Mutations in a minibinder against a Patescibacteria four-helix bundle protein

The target is a four-helix bundle protein from the Patescibacteria group, or possibly one domain of it.

Target sequence: MTKDKWHKMSLAQQMGNIGSEVYRLINSKEKGDSKSAQSSFIRALELIDLTIEDKRWKGRLFEILRLREIICNFYLDKNVYNVSVENLNKYFIPFALISNQRILQ

Starting binder sequence: MKEKIKKFKKILEKLLEFFDGKDAQMSMIVMAVKDELEITDNKSPKVPEEKVKAQVKFLIEQLIIQLKKYNSEEPSKKLDELIKELEKLLKE

All structures and binding outcomes here are computed, and none has been measured.

1. Changing A to S at position 32, in the binder's second helix, is predicted to leave it less able to bind. A32 lies against the target's L11 and F95, whereas serine reaches only F95. A hydroxyl is probably a poor fit between these hydrophobic side chains. The starting design remains the parent, the best so far.

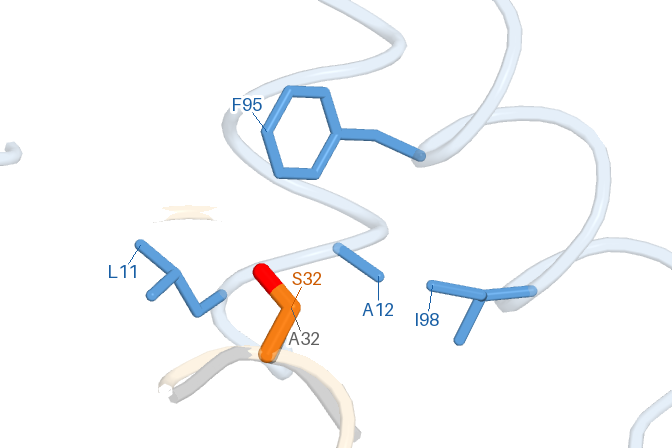
A to S at binder position 32 near target L11 and F95, with the old side chain gray, the new one orange and target residues blue. Dashes in these pictures mark polar contacts in a single prediction; a bond that most other predictions lack is treated as absent in the text.

2. With D to E at position 35, also in helix 2, the binder is expected to bind less readily. Both acids hydrogen-bond to the backbone of target L11 and rest against W57. The longer glutamate adds a salt bridge to R56 and touches S10, which the binder's I39 lets go. These contacts do not explain the decline, and the parent stays.

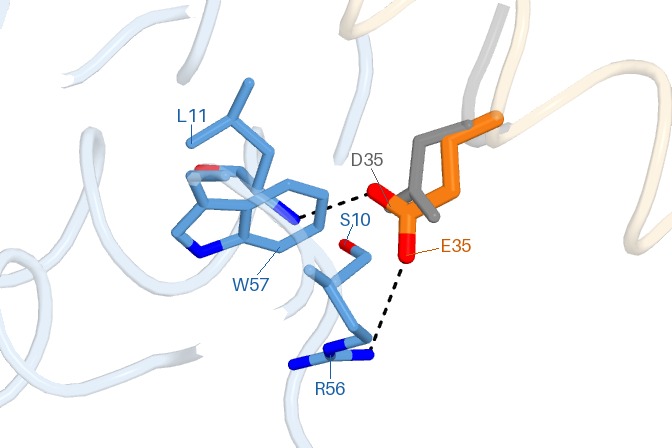
D to E at binder position 35, with target S10, L11, R56 and W57.

3. The variant with D to S at position 35 and F to N at position 58 should, by prediction, bind about as tightly as the parent. Serine keeps the contacts with target L11 and W57, so these need no negative charge. In helix 3, N58 meets target Q101 where phenylalanine met L97. Neither mutation is kept.

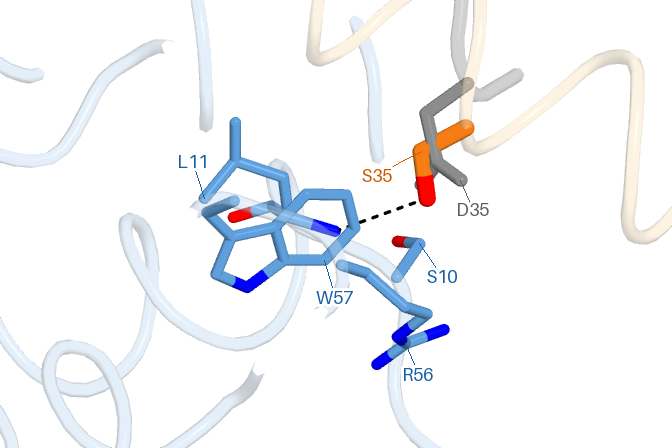
D to S at binder position 35, with target S10, L11, R56 and W57.

4. Q to N at position 25 with E to R at position 36 is predicted to leave the binder far less able to bind. The shorter N25 still touches target Y91 but loses the hydrogen bond to its backbone. R36 stays against target I98 but loses glutamate's hydrogen bond to S10. Either loss in helix 2 could matter, and the pair is dropped.

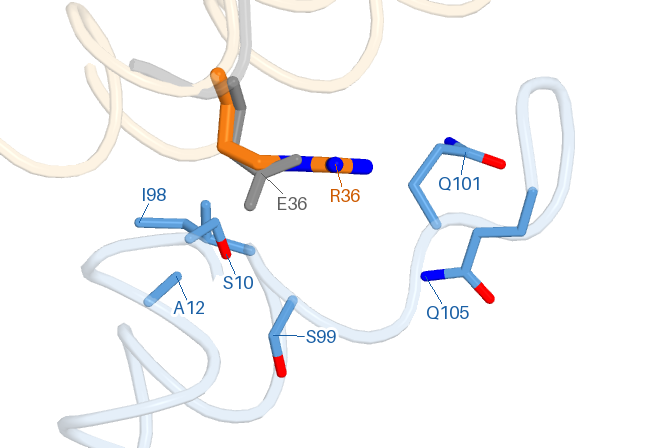
E to R at binder position 36, with target residues including S10, I98 and Q101.

5. With Q to R at position 25 and F to K at position 58, the modelled binder binds much as before. Arginine preserves the hydrogen bond to the target's Y91 backbone, adds one to the K90 backbone and reaches P94. K58 trades target L97 for I103. The extra contacts bring no net benefit, so the parent stands.

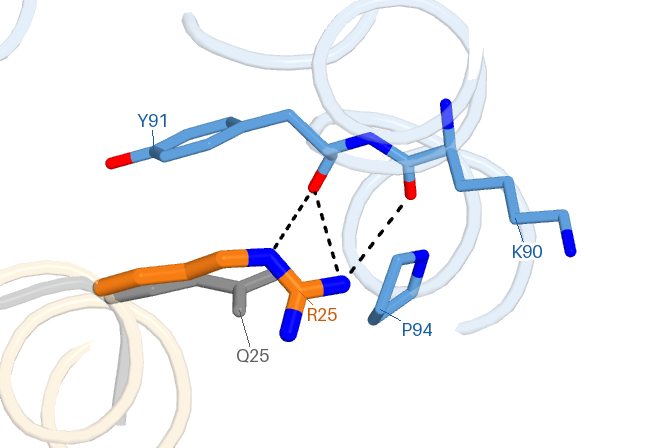
Q to R at binder position 25, with target K90, Y91 and P94.

6. K to I at position 51, in helix 3, is expected to give looser binding than the parent. The long lysine lies against target I103, while the shorter, branched isoleucine finds no lasting partner. Reach seems to matter more than hydrophobicity in this parent, which is retained.

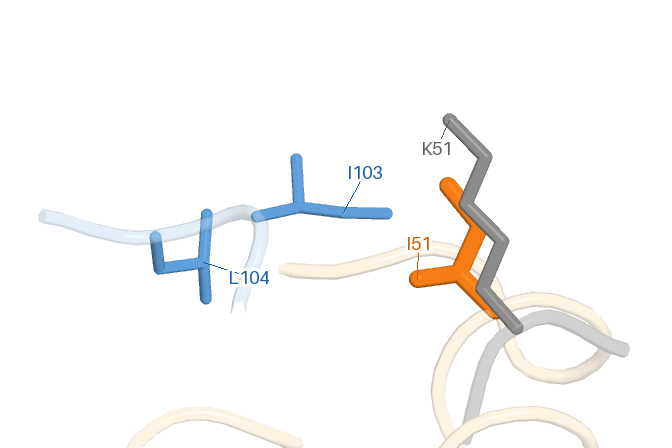
K to I at binder position 51, with target I103 and L104.

7. Q to N at position 25 with D to N at position 35 is predicted to leave the binder less able to bind. N35 reproduces aspartate's contacts with target L11 and W57, while N25 again misses the Y91 backbone. That makes position 25 the likelier culprit, although the lost charge at 35 may contribute. Neither is carried forward.

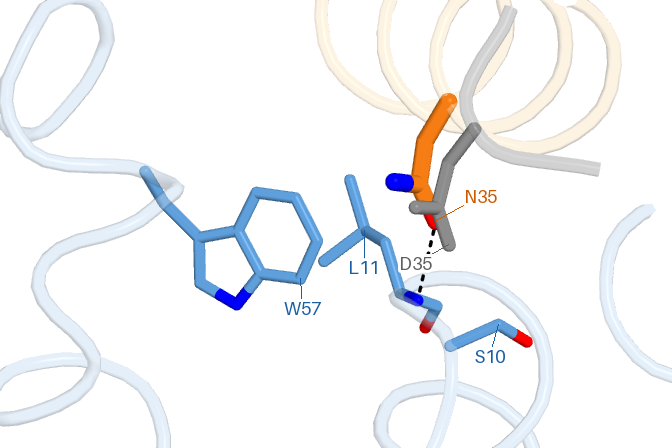
D to N at binder position 35, with target S10, L11 and W57.

8. With M to D at position 31, in helix 2, the binder is computed to bind more readily. Methionine lies against target L11 and R60, whereas aspartate forms a salt bridge with R60. The binder's M28 also comes against R60, and its D20 is no longer close to the like-charged target E63. Better charge pairing plausibly outweighs the lost packing, including that of binder E36 on target I98. This variant becomes the parent.

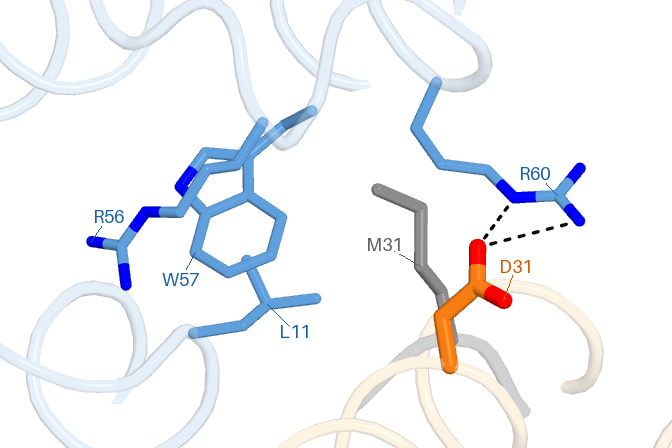
M to D at binder position 31, with target L11, R56, W57 and R60.

9. Q to L at position 25 with K to W at position 43 is expected to bind far less tightly than the new parent. Leucine touches target Y91 and F95, but its side chain cannot hydrogen-bond to the Y91 backbone. K43, further along helix 2, only grazes target L104 and Q105, and tryptophan finds no stable contact. The missing hydrogen bond is again a suspect, though not isolated. Both are discarded.

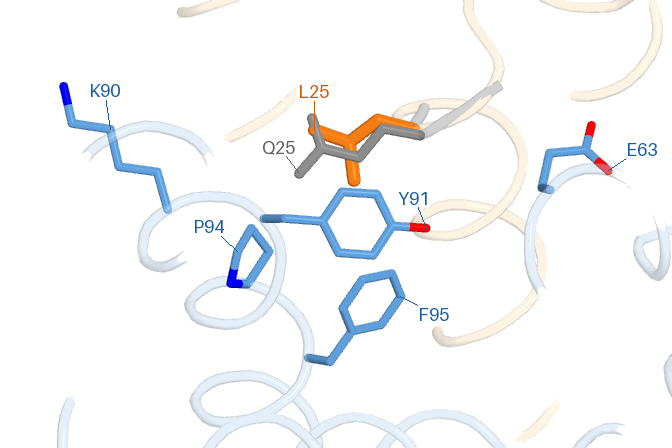
Q to L at binder position 25, with target residues including Y91, P94 and F95.

10. L to E at position 16 with I to T at position 29 is predicted to leave the binder much less able to bind. In helix 1, L16 only brushes target R60, and glutamate makes a salt bridge to it. In helix 2, I29 sits against target P94 and F95, which the smaller, polar threonine scarcely reaches. The lost packing may be the cost, or E16 may add little where D31 already pairs with R60. The parent is unchanged.

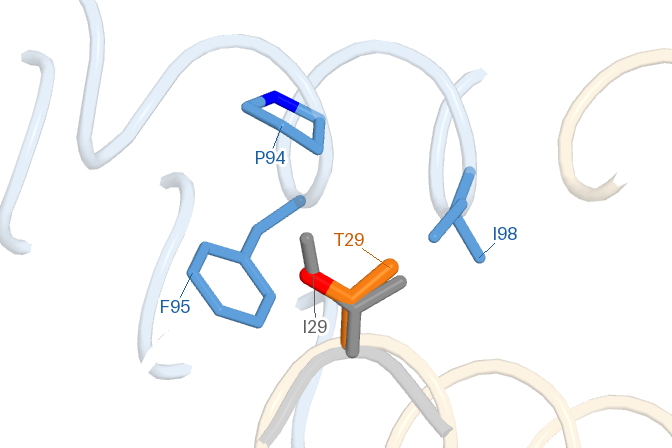
I to T at binder position 29, with target P94, F95 and I98.

11. With M to V at position 28 and D to W at position 35, predicted binding falls sharply. No reliable bound structure emerges, so only the old contacts can guide us. M28, in helix 2, nestles among target M15, R60, E63, I64 and F95, a site valine may be too short to fill. Tryptophan could also crowd the spot where D35 meets the target's L11 backbone. The pair is set aside.

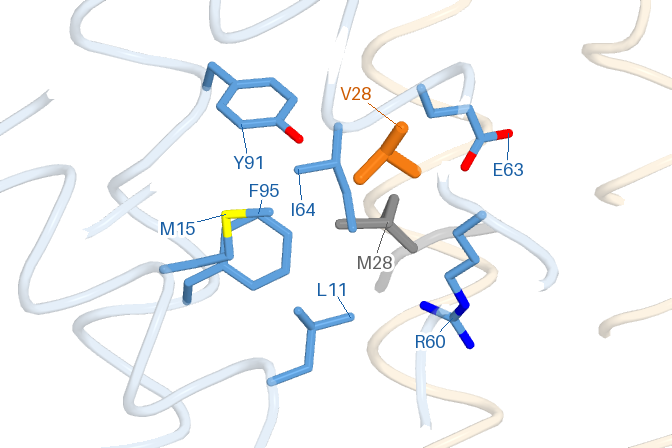
M to V at binder position 28, with target residues including M15, R60, E63, I64 and F95.

12. Q to F at position 25 with M to W at position 28 is expected to bind far less tightly than the parent. Again the complex cannot be modelled with confidence. Phenylalanine cannot supply glutamine's hydrogen bond to target Y91, and a rigid indole may not fit where flexible methionine does. Neither mutation is kept.

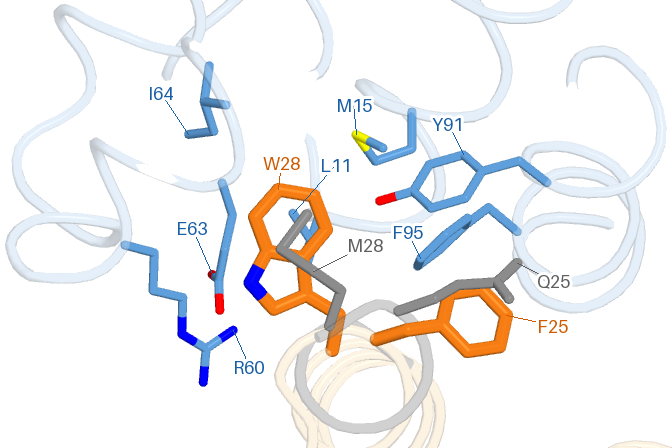
M to W at binder position 28 and Q to F at position 25, with target residues including M15, I64, Y91 and F95.

13. Q to H at position 25 with D to E at position 35 is predicted to leave the binder better able to bind. Histidine keeps the hydrogen bond to the target's Y91 backbone and lays its ring against Y91 and F95. E35 retains the contacts with target S10, L11 and W57 and adds the R56 salt bridge. The same glutamate fared worse alone in variant 2, so the gain may come from histidine, from the D31 background or from the combination. Both mutations pass into the new parent.

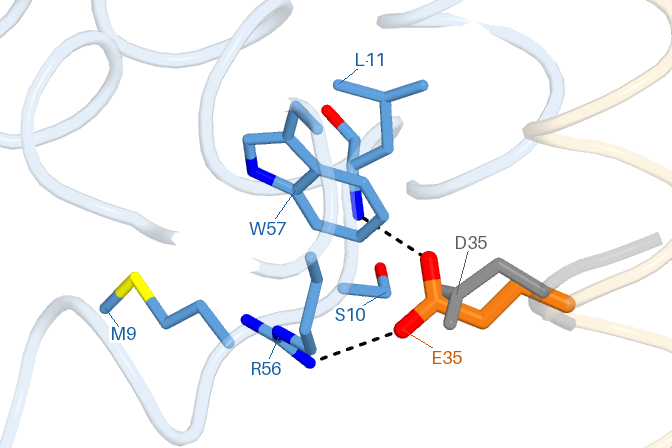
D to E at binder position 35, with target residues including S10, L11, R56 and W57.

14. With K to E at position 51, the binder is expected to bind about as before. In this parent K51 only skims target I103 and L104, so perhaps little is at stake, unlike in variant 6. Glutamate makes no lasting contact, and binder T40, V47 and Q55 slip off L104 without evident cost. The lysine stays.

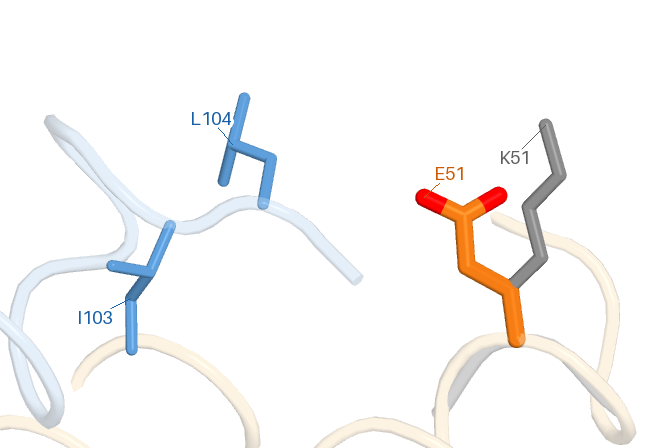
K to E at binder position 51, with target I103 and L104.

15. Q to K at position 55, in helix 3, is predicted to bind about as well as the parent. Glutamine touches target I103 and L104, and lysine keeps L104 while exchanging I103 for Q101. One long polar side chain seems to serve as well as the other, and the parent is retained.

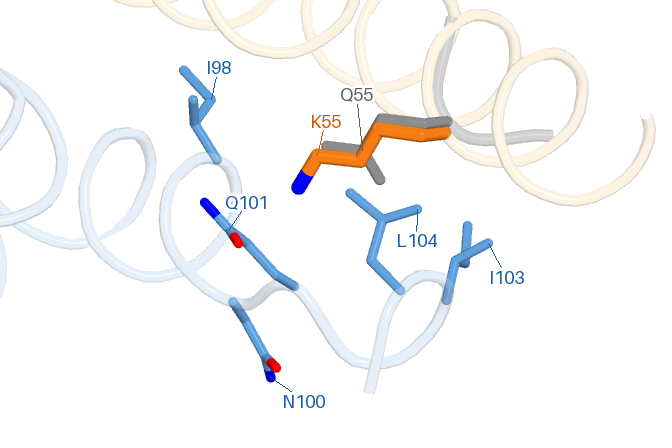
Q to K at binder position 55, with target residues including Q101, I103 and L104.

16. F to Y at position 58 with Q to V at position 62 is predicted to leave the binder better able to bind. In the parent, F58 lies against target I98 and Q101. Tyrosine instead hydrogen-bonds to the L97 backbone and contacts L97, N100 and I103. Its helix 3 neighbour V62 settles against L97, which glutamine hardly reaches. Binder K51 and Q55 also gain hydrogen bonds to the backbones of target Q105 and N100. Helix 3 appears better seated, though the credit cannot be divided, and both mutations are kept.

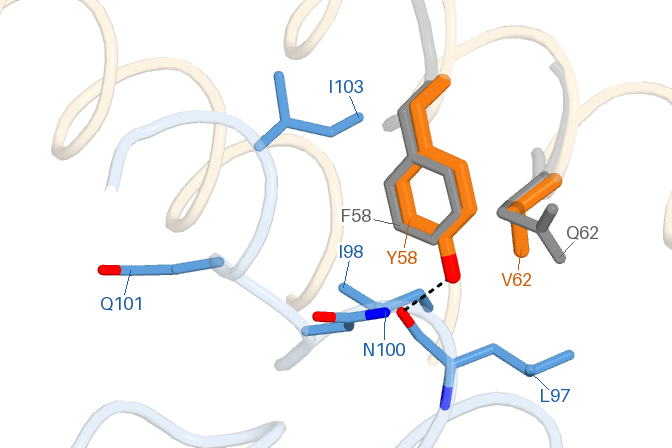
F to Y at binder position 58 and Q to V at position 62, with target L97, I98, N100, Q101 and I103.

This last variant is the best overall, carrying H25, D31, E35, Y58 and V62. Its interface is modelled with confidence, and it is predicted to bind far better than the starting design.

Final binder sequence: MKEKIKKFKKILEKLLEFFDGKDAHMSMIVDAVKEELEITDNKSPKVPEEKVKAQVKYLIEVLIIQLKKYNSEEPSKKLDELIKELEKLLKE

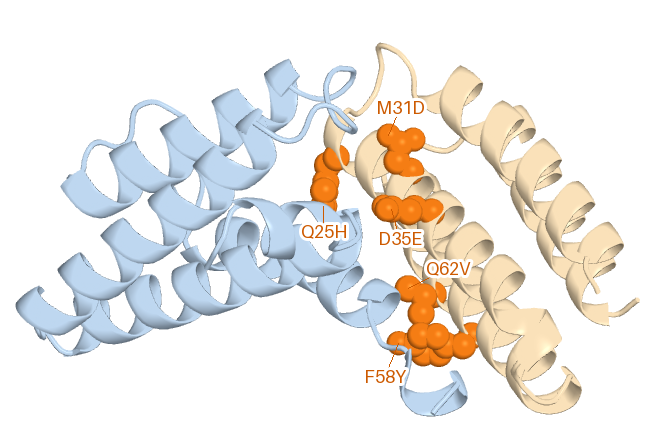
The final complex, with the target pale blue, the binder pale orange and side chains that differ from the start as orange spheres.

For this target, the predictions favor a hydrophobic centre on binder helix 2: flexible M28 among target M15, I64 and F95, I29 against P94 and F95, and small, nonpolar A32 beside F95. Around it they favor an acid at 31 facing target R60, and a side chain at 25 that can hydrogen-bond to the Y91 backbone, as histidine, glutamine and arginine do. Position 35 needs a polar group for the target's L11 backbone, although reaching R56 is not sufficient for a gain, and E36 supplies a hydrogen bond to target S10. On helix 3, they favor Y58 together with V62 around target L97, while 55 accepts glutamine or lysine and the importance of K51 depends on the parent.

The predictions argue against serine at 32 and isoleucine at 51. Less firmly, since these mutations came in pairs, they argue against side chains at 25 that lose the backbone hydrogen bond, valine or tryptophan at 28, threonine at 29, tryptophan at 35 and arginine at 36.